Recognition of an acyl carrier protein by a nanobody

The site on this Streptomyces acyl carrier protein sets a mixed chemical problem. A helix presents nonpolar side chains, while acidic residues and a neighbouring loop lie close by. A binder must cover the oily surface without leaving the polar groups around it stripped of both water and partners.

Target sequence: MWDVTFEKVLRASLRGLPDQVDLEADALLTRFGLDSLATVGLIAALEEAYAVVIPDEAVNPMNFRTPRTIWTVLSAARGEPTEAAG

Starting nanobody (VHH), 121 residues: QVQLQESGGGLVQAGGSLRLSCTYSGQTSRIRGMGWFRQAPGKERETVATILVGIGLAQYADAVKGRFTISRDNAKDTVYLEMNSLKPEDTAVYYCASFSILGRGGVEENWGQGTQVTVSS

Computed backbone of the complex, before any changes:
């Protein structure tokens, strides 16, 4: 669904998820330590990695619950249409 | 560079309430999160409550869940901590902090001077 860069950046913001365990698209990331403060760090890392600015209205807990929702926010910020993986 | 100013601390009896305010100024458009932290004498500073920009669900330390509420008023550039059912163990210096995103992937932490909260039995 997402590229290798996204997965690497997201995993760096998580705790308690072994490298060998798949990161499921609908996993609730609060289970892996993604609290409000960690989310700020994640946004900073994503903006740097993709050279985008995530707008204020997209910065809320509903959009940062799962890898799928974060990828959707990032894809919209990059000007890419959001769609299911083919 | 965000400047933060706390107010609202003081002496209160156990079971009482206080509201802390933190006004922020400077490069506030880069702020993505804010929070309240506290430090009791001889202890390390600990997180009390944090909130994201927007309609964020707040995160709270277990010791304050159900008693404290963090909120943000964007029109007044102010973040609040409503403290209810205060206990002597809540006695500490309370700090406001902001977390701004730098353009190179870093997060800039900015801290206020702190405000004393003392809860007497």
């Amino acid at each position: 669904m997402w590229d290798v860069t996204f997965e690497k950046v997201l995993r760096a913001s998580l705790r308690g998820l072994p490298d060998q365990v798949d990161l499921e698209a609908d996993a609730l990331l609060t289970r892996f330590g993604l609290d409000s403060l960690a989310t700020v760090g994640l946004i900073a890392a994503l903006e740097e990695a993709y050279a985008v600015v995530i707008p204020d209205e997209a910065v809320n807990p509903m959009n940062f619950r799962t890898p799928r929702t974060i990828w959707t926010v990032l894809s919209a910020a990059r000007g890419e249409p959001t769609e299911a993986a083919g | 560079q965000v400047q933060l100013q706390e107010s609202g601390g003081g002496l209160v009896q156990a079971g009482g309430s206080l509201r802390l305010s933190c006004t922020y100024s400077g490069q506030t458009s880069r702020i993505r999160g804010m929070g309240w932290f506290r430090q009791a004498p001889g202890k390390e500073r600990e997180t009390v409550a944090t909130i994201l920009v927007g309609i964020g669900l707040a995160q709270y330390a277990d010791a304050v869940k159900g008693r404290f509420t963090i909120s943000r008023d964007n029109a007044k550039d102010t973040v609040y901590l409503e403290m209810n059912s205060l206990k002597p163990e809540d006695t500490a210096v309370y700090y406001c902090a902001s977390f701004s995103i730098l353009g190179r992937g870093g997060v800039e932490e900015n801290w206020g001077q702190g405000t004393q909260v003392t809860v007497s039995s």

Residues are numbered sequentially along each chain, not by an antibody scheme. Every structure and binding outcome described here is computed rather than measured.

At the start, the binder's CDR1 places Arg32 against the target's Val40 and in a salt bridge with its Asp56. From CDR2, Leu52 touches the target's Ser36, Thr39 and Val59, Leu57 meets its Pro61, and Gln59 meets its Asp35. CDR3 lies along the target helix, with Phe99 on Leu37, Val107 on Val40, and Ile101 across Val40, Ile43 and Ala44. Each round edits the best design so far, called the parent, and is judged against it.

Round 1. The predicted interface for R32L+L57F is far better than that of the parent. In CDR1, Leu32 gives up arginine's salt bridge but keeps the target's Val40 and adds its Ile43, while the binder's Ile101 leaves Val40. In CDR2, Phe57 extends leucine's contact with the target's Pro61 to Thr39, Asn60 and Phe64. Broader nonpolar coverage plausibly explains the gain, though neither edit can claim it alone. Both are carried forward.

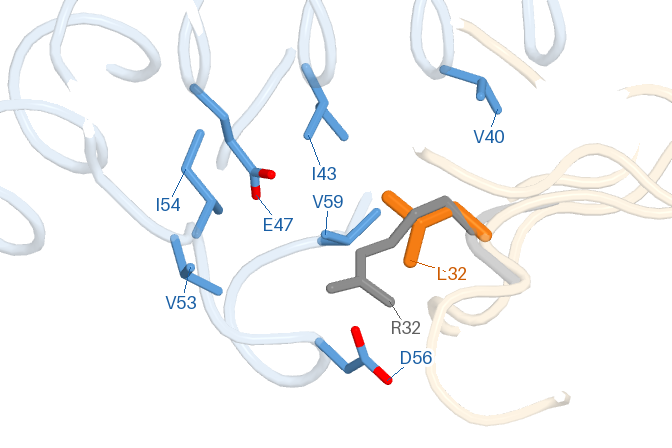
R32L near the target's Val40, Ile43 and Asp56, with the old side chain gray, the new one orange and target residues blue, as in all close-ups. Here and below, any dashes link polar atoms that lie close in one sampled model; a bond that most other predictions lack is treated as absent in the text.

Round 2. With L52G+G105D, modelled engagement with the target fades sharply. No reliable binding geometry emerges. In the parent, Leu52 of CDR2 rests on the target's Ser36, Thr39 and Val59, and Gly105 of CDR3 grazes its Ala44, Ala45 and Glu48. Removing the leucine could leave a cavity, and the new aspartate could repel Glu48. Both edits are dropped.

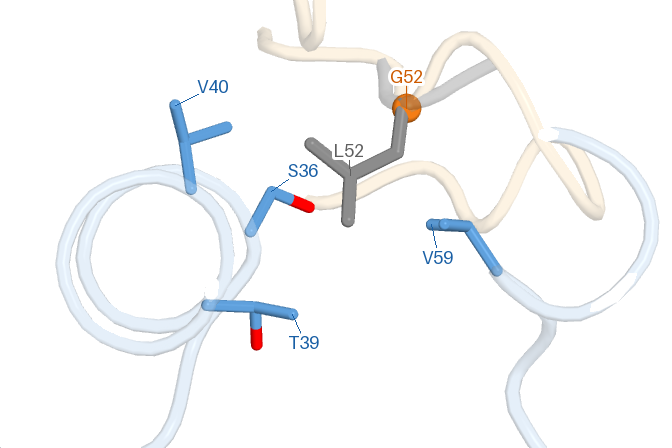
L52G, laid onto the parent's pose, with the target's Ser36, Thr39 and Val59.

Round 3. As I read the prediction, Q59H is a non-event for binding. Like the glutamine it replaces in CDR2, histidine touches the target's Asp35 and Ser36 and hydrogen-bonds to both the backbone and side chain of Ser36. One polar group seems to stand in for another, and the parent stays.

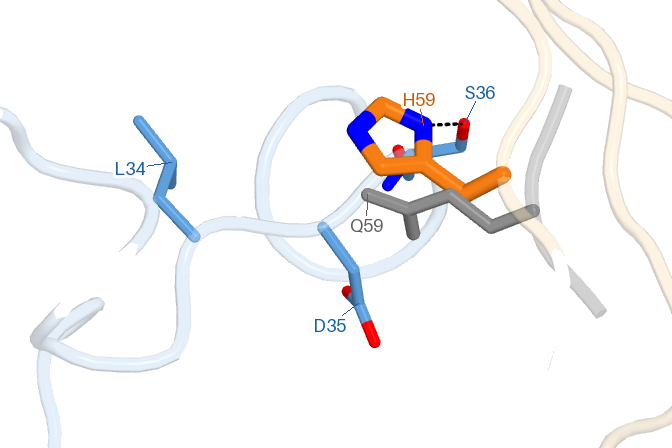
Q59H beside the target's Asp35 and Ser36.

Round 4. The computed verdict on R30K+G56F is greatly reduced binding. Arg30 in CDR1 forms a salt bridge with the target's Glu47, whereas lysine, despite its equal charge, holds no lasting contact. In CDR2, Gly56 skims the target's Pro61, but Phe56 finds no stable partner. The binder's Leu32 gains the target's Val59. Losing arginine's broad guanidinium group may matter, as may losing glycine's flexibility. Neither edit is kept.

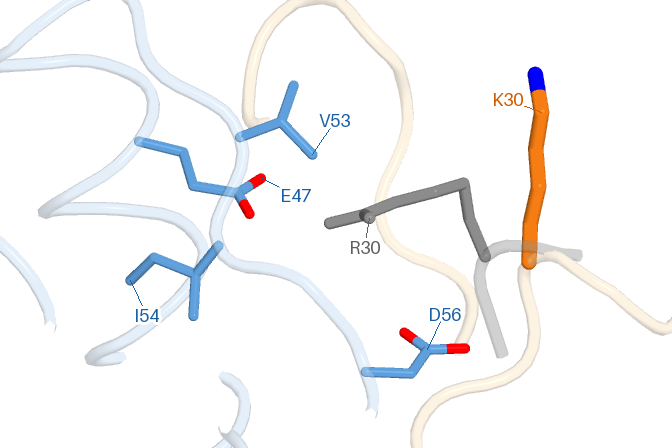
R30K near the target's Glu47 and Asp56.

Round 5. Modelling suggests that, upon G54T, the binder loses affinity. Gly54 in CDR2 makes a main-chain hydrogen bond to the backbone of the target's Val59. Threonine instead leans on the target's Asp56, and the binder's Leu52 slips off the target's Thr39. A branched side chain probably prevents the close approach that the two backbones need, so glycine stays.

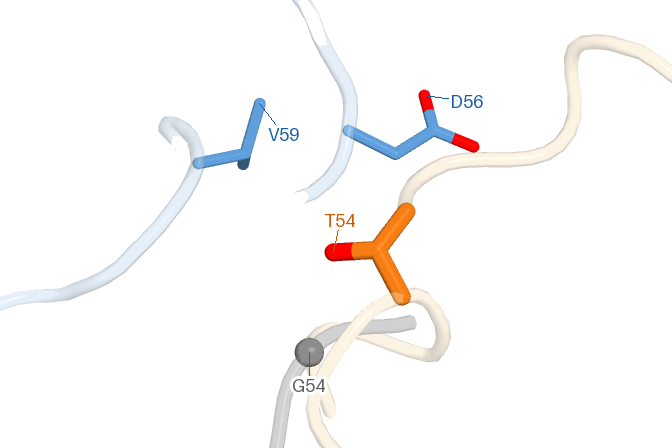
G54T, with the old binder laid onto the new pose, beside the target's Asp56 and Val59.

Round 6. G33L is a predicted gain for binding. Gly33 in CDR1 only brushes the target's Val40, while leucine reaches its Ser36, Leu37 and Val40. The binder's Thr50, Leu52 and Gln59 give up contacts with the target's Leu37, Thr39 and Asp35, respectively. Filling the space over the helix with a nonpolar side chain evidently outweighs these losses, and this variant becomes the parent.

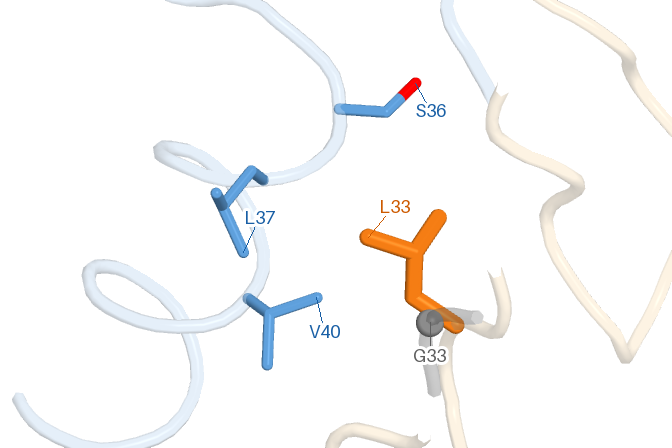
G33L with the target's Ser36, Leu37 and Val40.

Round 7. The modelled interface for I101F+G106F is far worse than the parent's. In CDR3, Phe101 touches the target's Ile43 and Ala44 just as isoleucine does, while Phe106 loses glycine's faint contact with Ala44. The binder's Leu32 also parts from the target's Ile43. The two rings add bulk without new partners and may crowd the loop. Both are discarded.

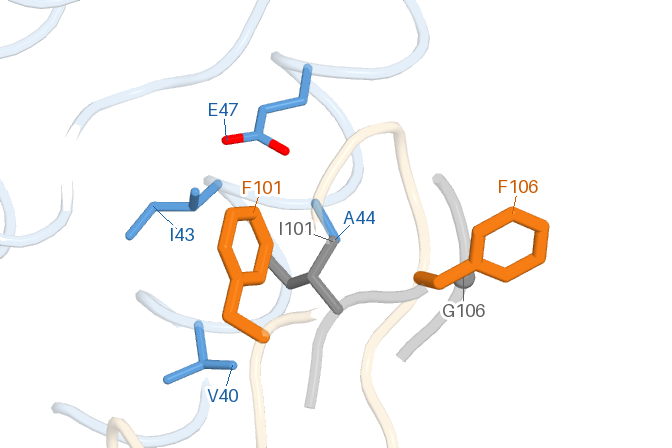
I101F+G106F near the target's Val40, Ile43, Ala44 and Glu47.

Round 8. The V107F variant's predicted engagement with the target weakens. Val107 in CDR3 sits on the target's Val40, and phenylalanine keeps that contact while adding Ala44. The contacts alone do not explain the loss, although a large, rigid ring may fit the helix surface less comfortably. Valine is retained.

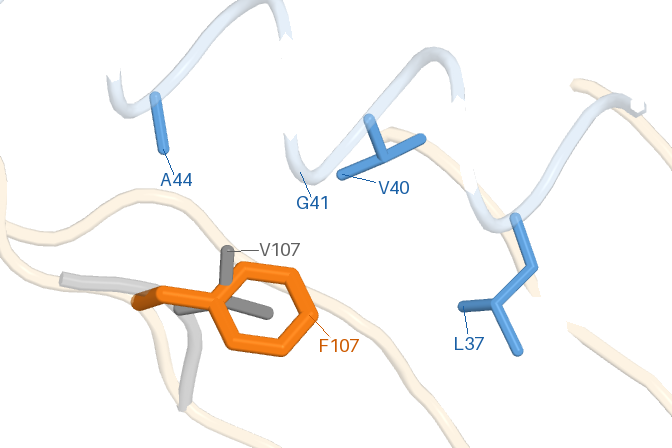
V107F with the target's Val40, Gly41 and Ala44.

Round 9. On my reading of the model, L32R+I55S leaves binding about where it is. Back at position 32, arginine keeps the target's Val40 and loses Ile43, but forms salt bridges with Glu47 and Asp56 and a hydrogen bond to the Ile54 backbone. The binder's Arg30 loses its own bridge to Glu47, while its Gln59 and Ile101 regain the target's Asp35 and Val40. In CDR2, Ser55 touches the target's Asn60 as isoleucine does. Polar gains may be offsetting lost packing, and the parent is unchanged.

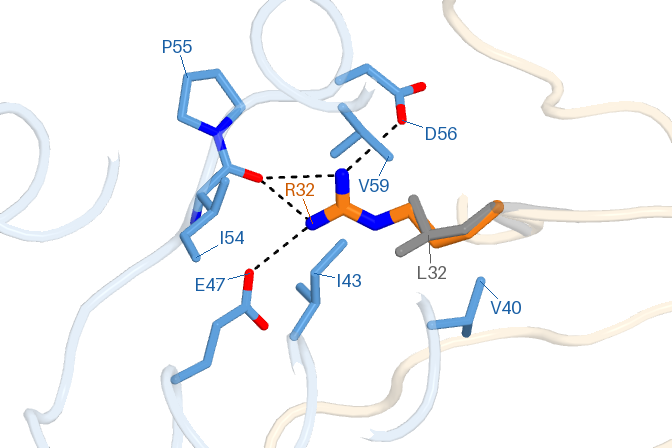
L32R among the target's Val40, Ile43, Glu47, Ile54 and Asp56.

Round 10. The predicted verdict on I55V+Q59H is essentially unchanged binding. Val55 keeps isoleucine's contact with the target's Asn60 and adds Glu57. This time His59 does not reproduce glutamine's hydrogen bonds to the target's Ser36, and the binder's Leu52 shifts from Ser36 to the target's Pro61. Those bonds appear dispensable here, unless the new contacts compensate. Neither edit is adopted.

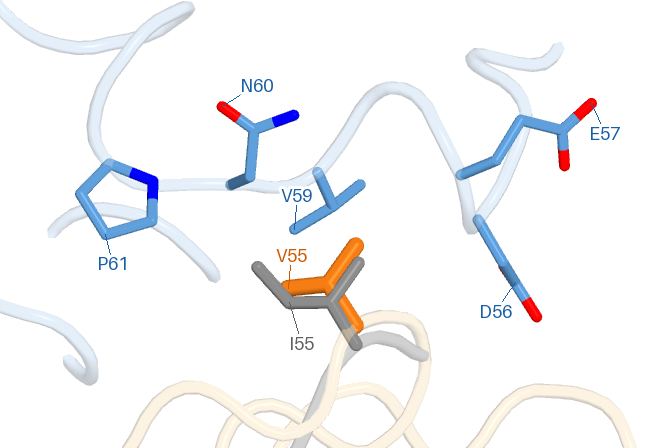
I55V near the target's Glu57, Asn60 and Pro61.

Round 11. Modelling indicates that, upon F57L+G105W, the binder loses much of its affinity. Leu57 still meets the target's Pro61, though without an aromatic face to lay against the proline ring. The backbone of the binder's Gly105 hydrogen-bonds to the target's Glu48, whereas Trp105 makes no persistent contact. The binder's Gln59 also loses its bond to the target's Ser36 backbone. Either edit could be responsible, and both are dropped.

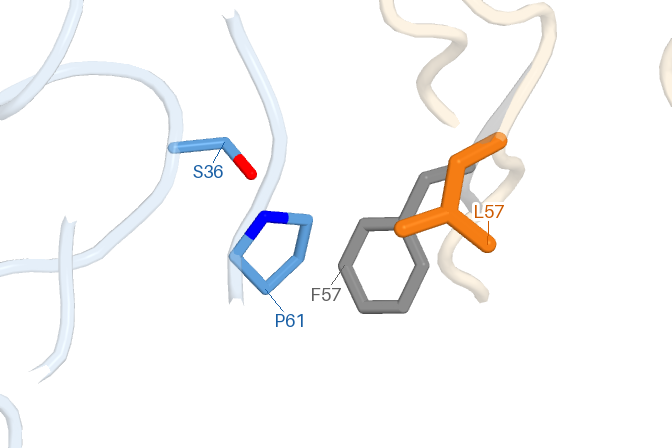
F57L with the target's Ser36 and Pro61.

Round 12. L33G+V107F is a large predicted loss for binding. Gly33 retains only a trace of contact with the target's Val40, where leucine covers Ser36, Leu37 and Val40. Phe107, like valine, touches Val40. The binder's Ile55 and Gln59 pick up the target's Pro61 and Asp35. V107F alone costs less on this same parent, so emptying position 33 probably accounts for the extra damage. The parent stands.

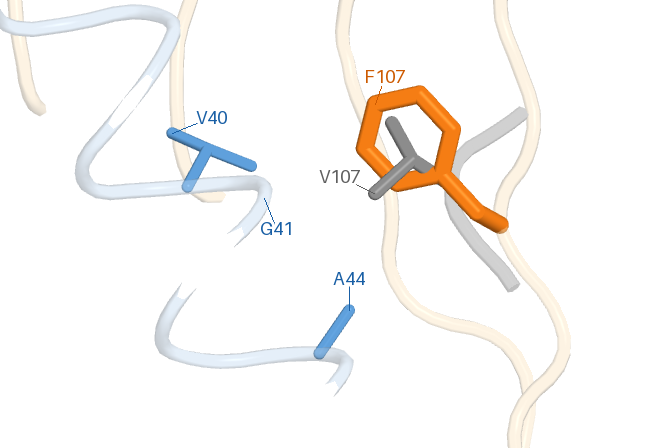
V107F beside the target's Val40, Gly41 and Ala44.

Round 13. The computed interface for R30Y+Q59M falls far short of the parent's. Tyr30 loses arginine's salt bridge to the target's Glu47, and Met59 merely grazes its Ser36, with glutamine's hydrogen bonds gone. The binder's Leu32, Leu33 and Leu52 lose the target's Ile43, Leu37 and Ser36, respectively. In exchange, Leu32 gains the target's Val59, Ile101 gains its Val40, and Thr50 bonds to its Ser36. Removing two polar anchors together seems to unsettle the packing, and neither edit is kept.

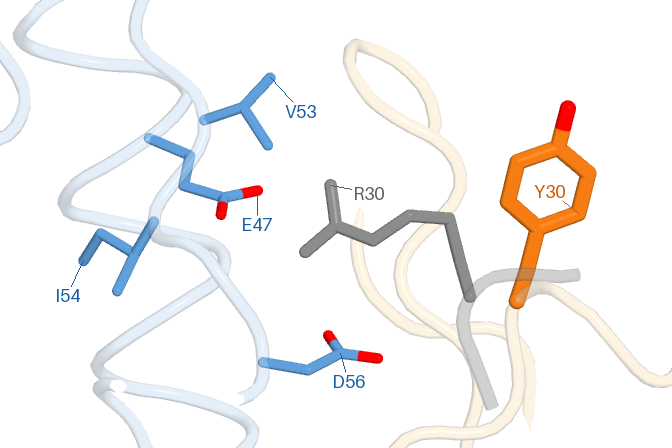
R30Y near the target's Glu47 and Asp56.

Round 14. With T50N+I55S, predicted engagement with the target strengthens. In CDR2, Asn50 is as marginal a neighbour of the target's Ser36 as threonine is, and Ser55 preserves isoleucine's contact with the target's Asn60. The contacts do not explain the gain. Serine may suit that polar surroundings better, but it also appears in the neutral pair of round 9 and cannot take the credit alone. Both edits enter the parent.

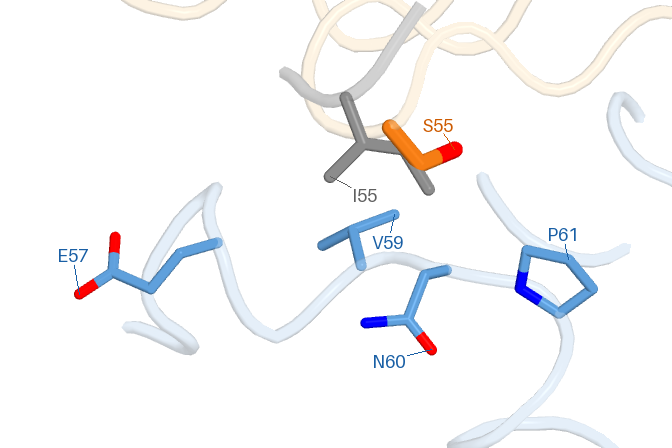
I55S near the target's Glu57, Asn60 and Pro61.

Round 15. As I see the prediction, N50H+I101V is a heavy loss for binding. His50 presses on the target's Ser36, which asparagine hardly reaches. Val101, one carbon shorter than isoleucine, keeps the target's Ala44 but loses Ile43. Crowding at the first position or thinner packing at the second could explain the result. The parent is retained.

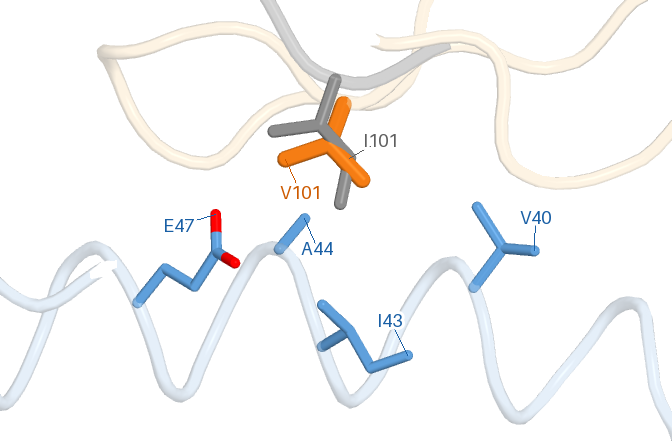
I101V with the target's Val40, Ile43 and Ala44.

Round 16. The modelled verdict on L33Q is sharply reduced binding. Leucine covers the target's Ser36, Leu37 and Val40, but with glutamine the binder has no dependable placement. Even glycine allows one, which suggests that burying an amide against this largely nonpolar patch is worse than leaving a gap. Leucine stays.

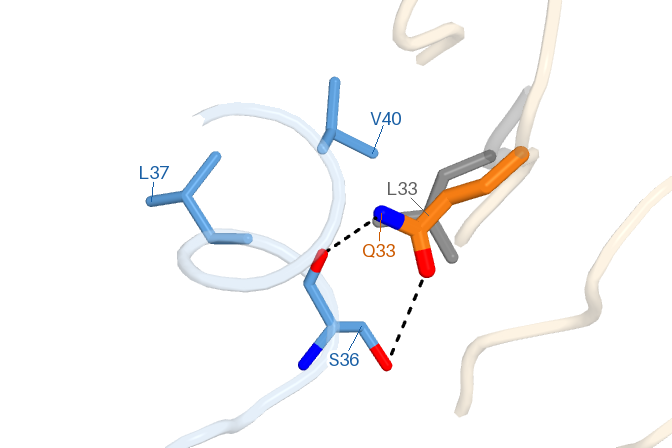
L33Q with the target's Ser36, Leu37 and Val40.

Round 17. Modelling suggests that, upon L33V+F57I, the binder's affinity drops steeply. The binding geometry is again too uncertain to assign new contacts. Both replacements are nonpolar, but they are smaller and branch close to the backbone. Val33 may fit the target's Ser36, Leu37 and Val40 poorly, and Ile57 lacks the ring that rests on its Pro61. Neither edit is carried forward.

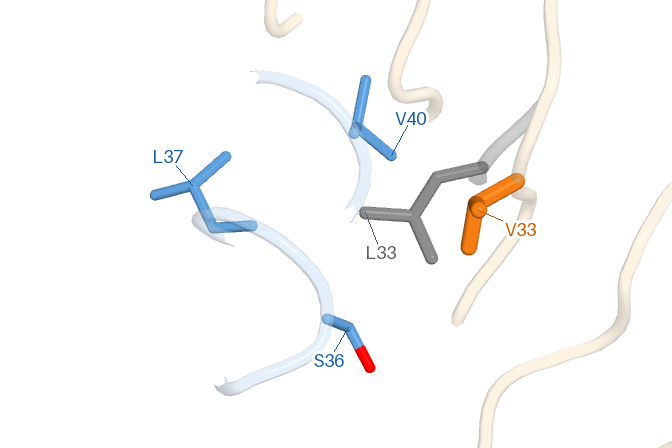
L33V with the target's Ser36, Leu37 and Val40.

The best design overall comes from round 14. It carries R32L+G33L+T50N+I55S+L57F, has a confidently modelled interface, and is predicted to bind far better than the starting nanobody.

Final sequence: QVQLQESGGGLVQAGGSLRLSCTYSGQTSRILLMGWFRQAPGKERETVANILVGSGFAQYADAVKGRFTISRDNAKDTVYLEMNSLKPEDTAVYYCASFSILGRGGVEENWGQGTQVTVSS

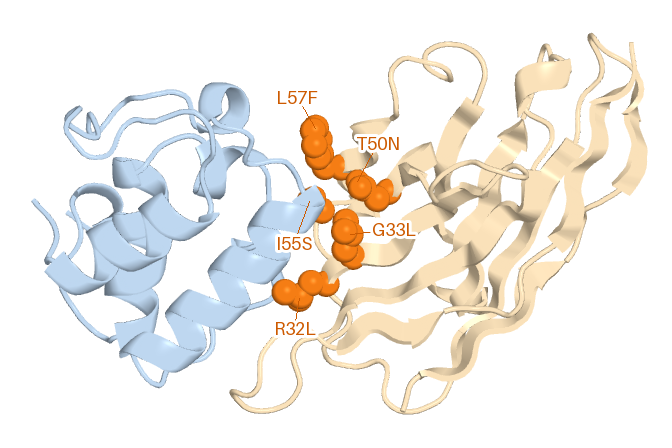
The final complex, with the target pale blue, the binder pale orange and the side chains that differ from the start as orange spheres.

For this target, the predictions favor closely fitted nonpolar cover over the helix bearing Leu37, Val40, Ile43 and Ala44. The binder's Leu33 has the clearest individual support, spanning the target's Ser36, Leu37 and Val40. Leu32, Phe99, Ile101 and Val107 complete the cover, although Phe99 is never varied and arginine at 32 is tolerated alongside Ser55. From CDR2, Leu52 rests on the target's Ser36 and the ring of Phe57 on its Pro61.

Around this core, the predictions favor polar partners. An arginine should face the target's Glu47 and Asp56, as the binder's Arg30 does in the final design. Gln59 hydrogen-bonds to the target's Ser36, with histidine an acceptable substitute, and Asn50 with Ser55 is favored as a pair.

The edits to avoid most clearly are glutamine or glycine at binder position 33, threonine at 54 and phenylalanine at 107. Evidence from paired edits also argues against shrinking Leu52, Phe57 or Ile101, enlarging Ile101 or Asn50, and placing bulk or charge on the glycines at 56, 105 and 106. In these models, a larger side chain appears to help only where the target leaves a space of matching shape and chemistry.